# Designing a minibinder against a PadR N-terminal domain protein

The target is a transcription regulator PadR N-terminal domain-containing protein from the TACK group.

Target sequence: MTRPKRETEKVEDLVWKDLAPYIILALLEKEPLHGYGVKKKILELSHAKMGSTTIYAIIYSLMKLGLVEGVWQDRRKVYKLTDKGKYVLDISRKAISQTITA

Starting binder: MSVEERLRRSSSPLARAAAEAFEARRRYRREAPGEPFNDFVRRTFPEDSDAAKLARDFRVLLETGLLDEEDAARLAEILFLQ

This is the structural model for those sequences.
């Protein structure tokens, strides 16, 4: 009985590479977080250790798209969804479900 | 037969591991909600097993709401049963 490690790597890549921006959007939908807070939440949910450089690169990309904004709160930059970000996240959930169901 | 039952009965070890992971998450939510999920996974599955890895990865999709349980099972079917 063989369990190809490549197949679990494909799931890991799907979740943490392809879906990572959507995971971060969904976390920020629940509450605004600073970057360390995003990292901590991901660790709590899955024990995945996503590096800070990767998290900030994704957040920066989401900010450039207008989906996330940074606000200063208590001497920290806290990230939150914009209205566009909430809309994009909602549409993305529906598209993912439709693709899987089809 | 449900998608999850097809996974459980499959000749694919990964499909069976996904079914085990989904069952474990439901048990966690029912019985151990005060325990950190990763501690629950460690006492439930061998370290570095496919089921432990899948439990962690699928949980993030389910808890963030990107997938519901039916979608997660269908995704596992697509990935492992073709």

None of these binders has been made or tested, so all structures and binding effects are predictions.

## Mutant 1

Scoring the binder substitutions L14V, E63Y, L67A and D71Y gives a predicted verdict of a large loss. The original residues touch target E7, L45, I100 and S97, respectively. Alanine shortens a hydrophobic contact and tyrosine replaces a small hydrogen-bonding group, but the mutant cannot be placed reliably on the target, so neither can be singled out.

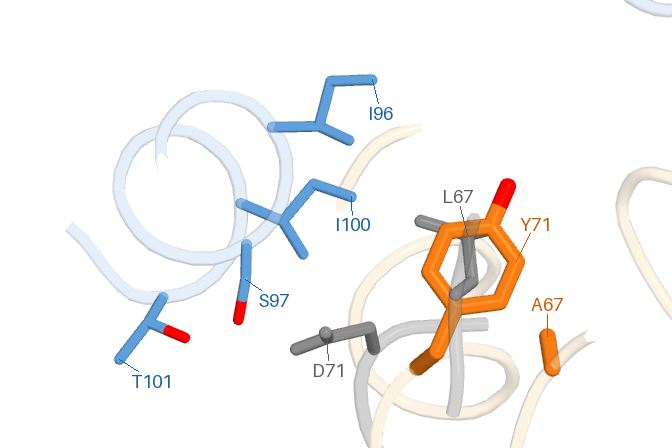
Binder D71Y and L67A are overlaid on the earlier pose near target I96, S97, I100 and T101, with old side chains gray, new ones orange and target residues blue. Dashes in these pictures mark polar contacts in a single prediction; the description keeps to bonds found in a majority of the models.

## Mutant 2

On this prediction, L14D, R16K, R56V and T64Q would make binding much weaker. Binder R16 has no lasting contact, but R56 lies against target S46 and H47, and T64 against A26. L14D also puts an acid where leucine meets target E7, possibly causing repulsion, although the new binding mode is uncertain.

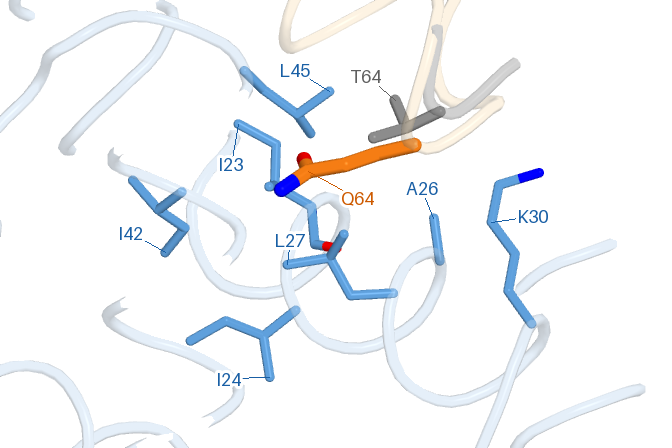
Binder T64Q is overlaid on the earlier pose near target I23, A26, L27 and K30.

## Mutant 3

According to the prediction, L14F, R59E, E63T and L79E make the binder far worse at holding the target. Binder R59 originally hydrogen-bonds to the backbone of target L45, and L79 grazes target E7 and V11. Two new glutamates may be unwelcome on this partly acidic surface, but no dependable complex emerges to confirm it.

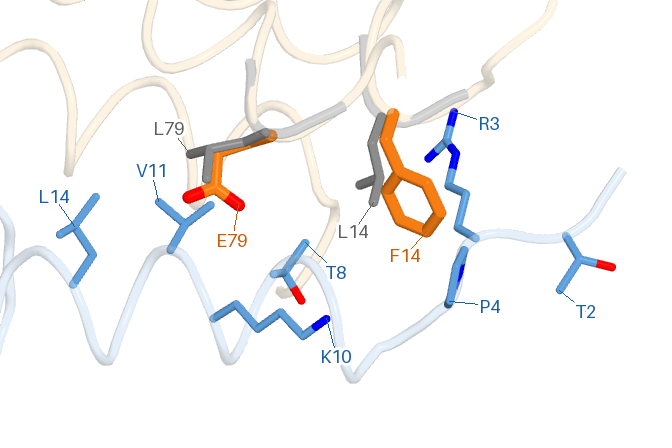
Binder L79E and L14F are overlaid on the earlier pose near target T8, K10, V11 and L14.

## Mutant 4

Together, T64K, L66F, L75Y and F80Y in the binding region are predicted to strongly disfavor binding. The original side chains cover hydrophobic target residues: A26, the Y22 and I23 pair, L14 and V11, respectively. Every replacement is larger, so crowding is plausible, though the mutant's placement is unresolved.

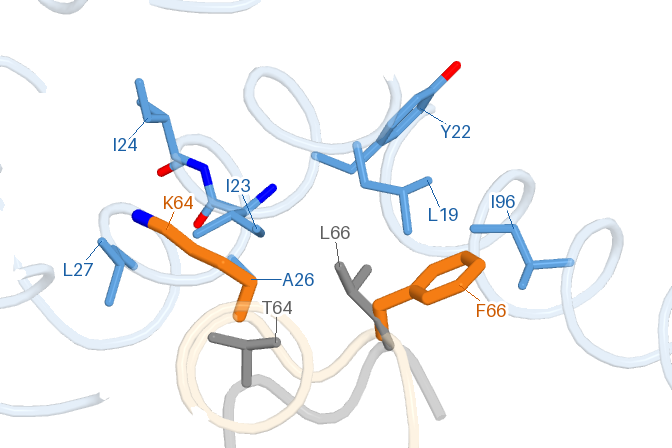
Binder L66F and T64K are overlaid on the earlier pose near target Y22, I23, A26 and L27.

## Mutant 5

For N38D, E63D, T64P and L66F, the predicted verdict is a large loss, with no trustworthy complex. Binder N38 originally hydrogen-bonds to the backbone of target L43, and aspartate cannot act as a donor there. Proline may also distort the end of binder helix 4, where the T64 backbone bonds to target R93.

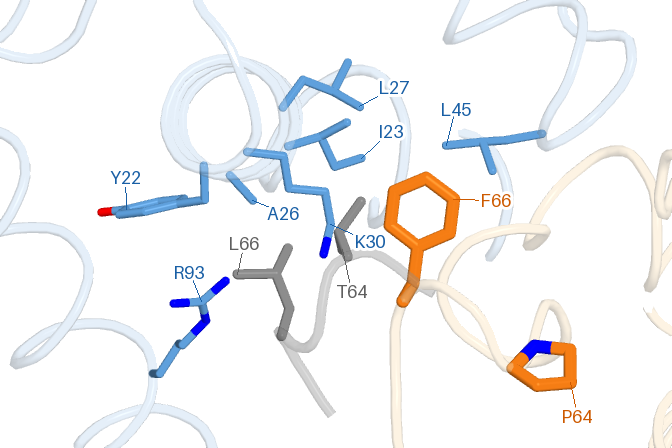
Binder L66F and T64P are overlaid on the earlier pose near target Y22, I23, A26 and R93.

## Mutant 6

On this prediction, G65M alone would make binding much weaker. Binder G65 sits in the loop between helices 4 and 5, hydrogen-bonding through its backbone to target R93. Glycine permits unusual backbone angles, which this version of the loop may need, but the mutant's structure is too uncertain to tell.

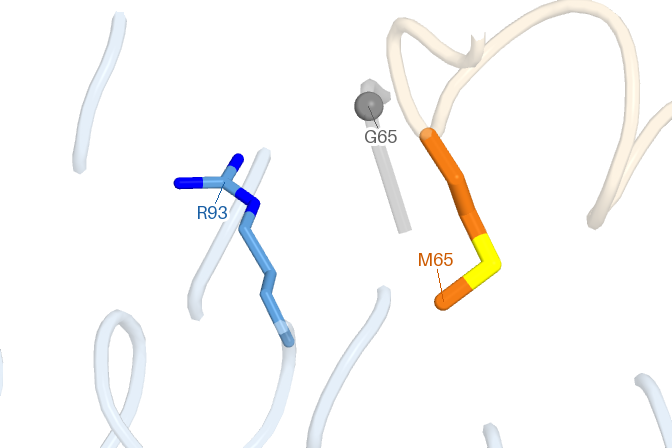
Binder G65M is overlaid on the earlier pose near target R93.

## Mutant 7

According to the prediction, D50N, R56P, D71L and R74D leave the binder far worse at holding the target. The original residues meet target T8, S46, S97 and I100, respectively. Leucine cannot keep the hydrogen bond to S97, and proline may kink binder helix 4. No reliable arrangement is found to separate these possibilities.

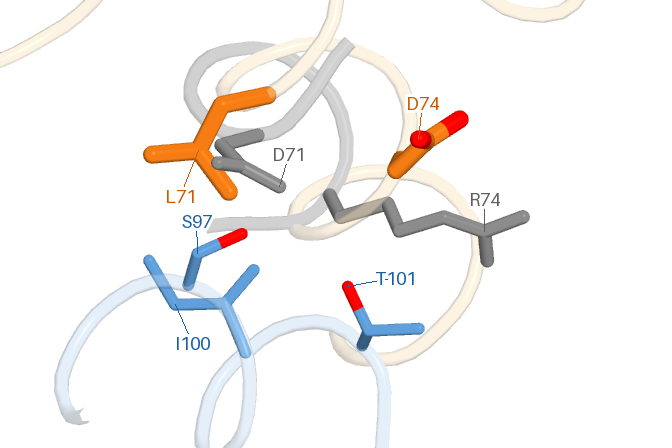
Binder D71L and R74D are overlaid on the earlier pose near target S97, I100 and T101.

## Mutant 8

T64I within the binding region is predicted to strongly disfavor binding. Binder T64 rests against target A26 and bonds through its backbone to R93. Isoleucine keeps the branched shape but adds bulk and loses the hydroxyl. Either could matter, since the mutant's position on the target is left undetermined.

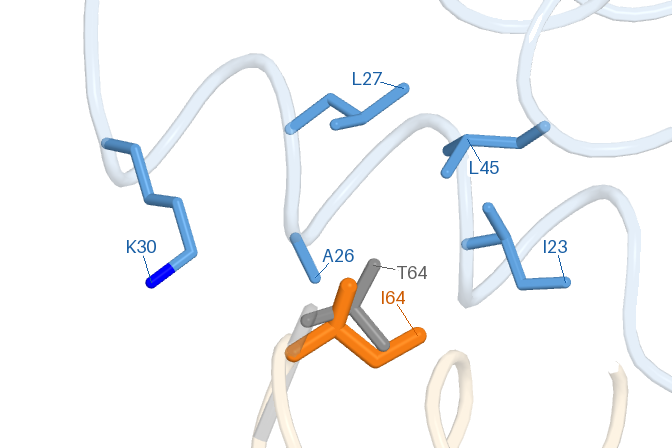
Binder T64I is shown with target I23, A26, L27, K30 and L45.

## Mutant 9

Scoring D50P, R59H, E63H and L66G gives a predicted verdict of a large loss, without a credible complex. Binder D50 originally touches target T8, while R59 and E63 meet L45. Glycine removes the leucine side chain covering target Y22 and I23, a plausible cost among several.

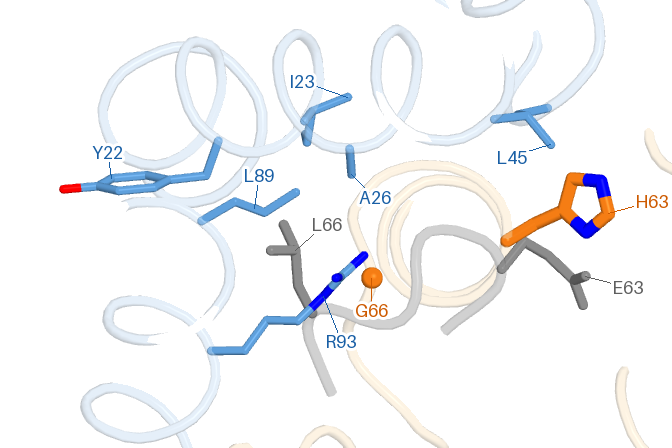
Binder L66G and E63H are overlaid on the earlier pose near target Y22, I23, A26 and L45.

## Mutant 10

On this prediction, P13F, D57M, T64D and R74V would make binding much weaker. Binder P13 has no persistent contact, D57 hydrogen-bonds to target W16, and R74 touches I100. The new geometry is unclear, and the outcome may simply reflect another change to the sensitive binder T64.

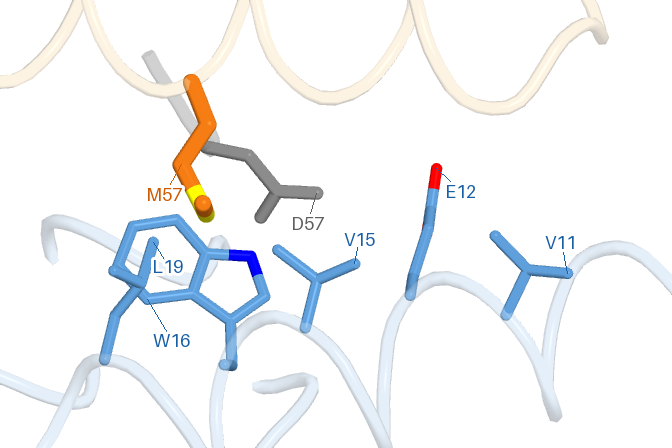
Binder D57M is shown with target V11, E12, V15, W16 and L19.

## Mutant 11

According to the prediction, D71T makes the binder better at holding the target. In binder helix 5, aspartate touches target S97 and I100 and hydrogen-bonds to S97. Threonine gives up that bond but touches both residues and T101, while binder L75 gains contact with I100. A small, uncharged side chain probably suits this partly hydrophobic patch. This mutant becomes the best design so far.

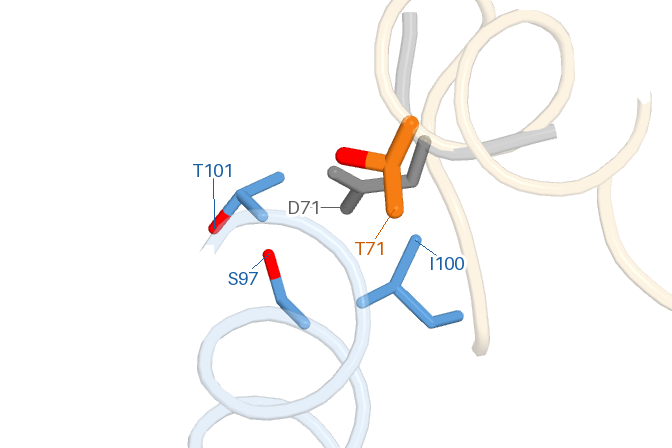
Binder D71T is shown with target S97, I100 and T101.

## Mutant 12

Added to the D71T design, G65R is predicted to strongly disfavor binding. Binder G65 bonds through its backbone to target R93. Arginine restricts the loop and brings a positive charge near R93, but with no convincing placement of the mutant, the cause remains open.

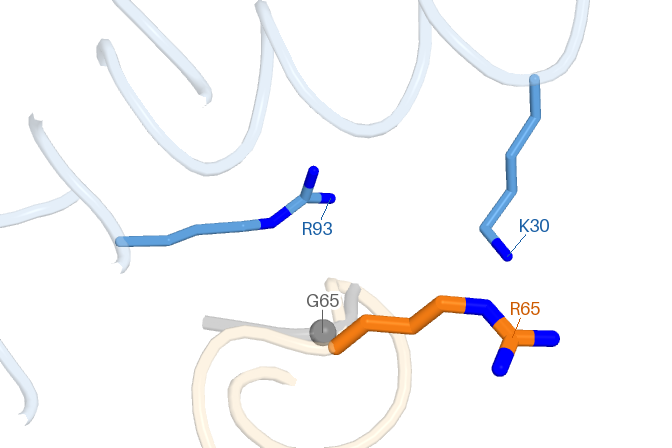
Binder G65R is overlaid on the earlier pose near target K30 and R93.

## Mutant 13

For L61D, T71I, R74Y and L75F, the predicted verdict is a large loss. Binder L61 originally touches target V15, and the other three meet I100. Burying an acid against valine is usually costly, and added bulk could crowd I100, though no well-defined complex supports either explanation.

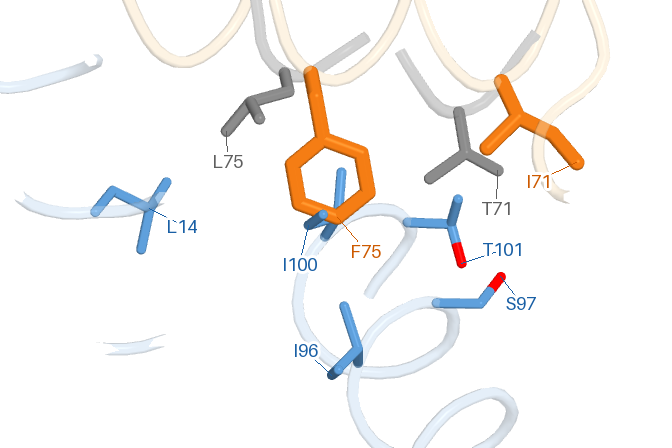
Binder L75F and T71I are overlaid on the earlier pose near target L14, S97, I100 and T101.

## Mutant 14

On this prediction, D57E, L61A, L66F and I78M would make binding much weaker. Binder D57 originally meets target E12 and W16, and the others cover V15, the Y22 and I23 pair, and I100. Three hydrophobic contacts are reshaped at once, perhaps spoiling the fit, and the binder's orientation becomes uncertain.

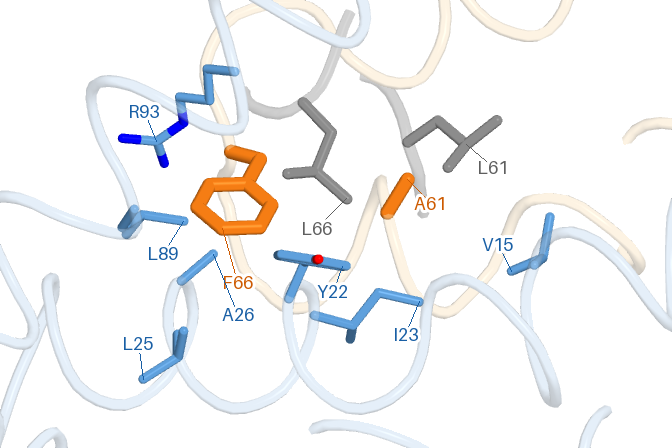
Binder L66F and L61A are overlaid on the earlier pose near target V15, Y22, I23 and A26.

## Mutant 15

According to the prediction, N38P, R56Y, D57A and F80L make the binder better at holding the target. Binder P38 touches target H47 instead of hydrogen-bonding to the L43 and S46 backbone, and Y56 keeps the contacts with S46 and H47. Binder A57 trades target E12 and W16 for V15, while L80 meets V11 as well as E7.

Removing an acid beside target E12 may help, and binder K53 now reaches that residue. No substitution can be credited alone, and all four carry forward in the best design so far.

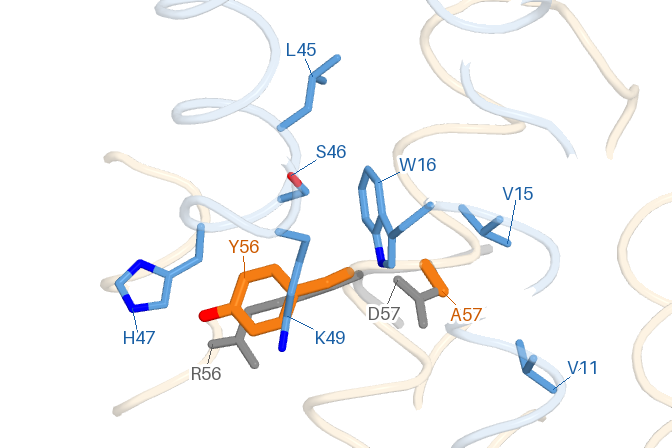
Binder R56Y and D57A are shown with target V15, W16, S46 and H47.

## Mutant 16

Together, L14F, G65R, I78L and L81A are predicted to favor binding. Binder F14 extends from target E7 to T8 and V11. Binder R65 keeps the backbone bond to target R93 and, despite that nearby like charge, forms a salt bridge with E29. Binder L78 still meets target I100, and position 81 has no lasting contact before or after.

G65R alone gives a large predicted loss in mutant 12, and L14F appears in the losing mutant 3, so their effects seem to depend on the surrounding sequence. All four enter the best design so far.

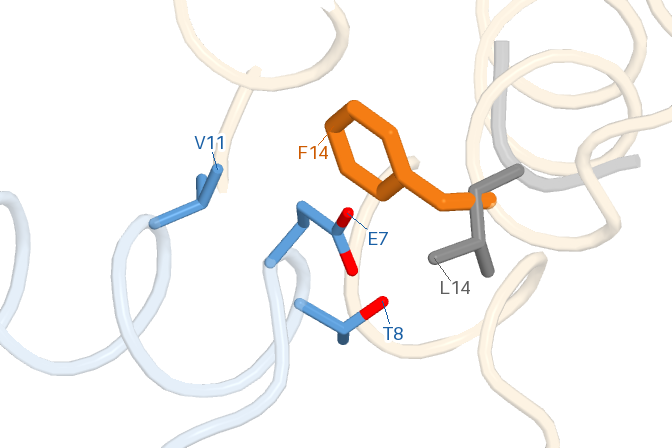
Binder L14F is shown with target E7, T8 and V11.

## Mutant 17

Scoring Y56V, A57E, R65K and T71Q gives a predicted verdict of a large loss. Binder V56 no longer reaches target H47, and K65 lacks the salt bridge to E29. Binder E57 hydrogen-bonds to target W16 but sits near the like-charged E12, while Q71 trades I100 for a hydrogen bond to S97. The new bonds apparently do not repay the combined costs.

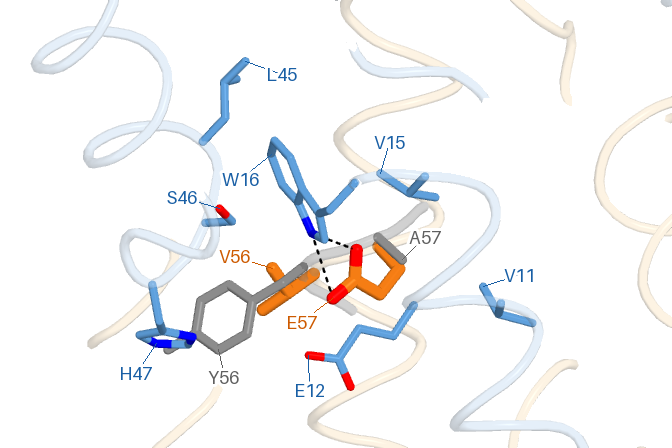
Binder A57E and Y56V are shown with target E12, W16, S46 and H47.

## Mutant 18

On this prediction, L61F would make binding much weaker. Binder L61 touches target V15, whereas phenylalanine also reaches target L14 and L19, and binder A57 loses its contact with V15. The extra contacts do not explain the loss, but the ring may be too large to let its neighbors settle.

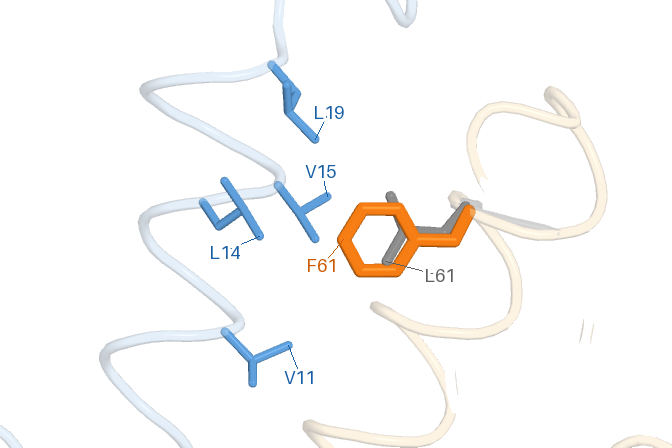
Binder L61F is shown with target V11, L14, V15 and L19.

## What the predictions favor

Mutant 16 is the overall best, with a confidently modelled interface and far better predicted binding than the start. It carries L14F, N38P, R56Y, D57A, G65R, D71T, I78L, F80L and L81A.

Final binder: MSVEERLRRSSSPFARAAAEAFEARRRYRREAPGEPFPDFVRRTFPEDSDAAKLAYAFRVLLETRLLDEETAARLAELLLAQ

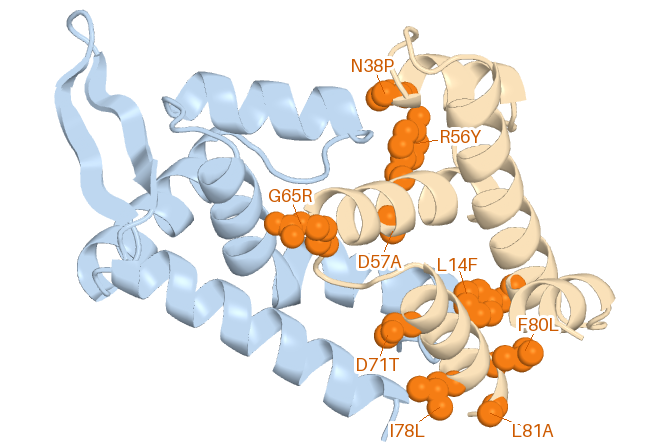
The final complex shows the target in pale blue, the binder in pale orange and side chains that differ from the start as orange spheres.

The predictions favor a closely fitted hydrophobic face. Binder F14 and L54 cover target V11, A57, V60 and L61 meet V15, and L66 lies against Y22 and I23. Binder L67, T71, L75 and L78 surround target I100. At the edges, binder Y56 meets target S46 and H47, while D50 and R65 form salt bridges with target R6 and E29.

Single substitutions give the clearest guidance: the predictions favor threonine over aspartate at binder position 71, threonine over isoleucine at 64, and leucine over phenylalanine at 61. At 65, glycine is preferred in earlier backgrounds, and arginine succeeds only alongside other substitutions. Combined changes suggest, less firmly, keeping leucine at 66 and a small neutral residue at 57, and avoiding extra bulk in the core or an acid facing target E12.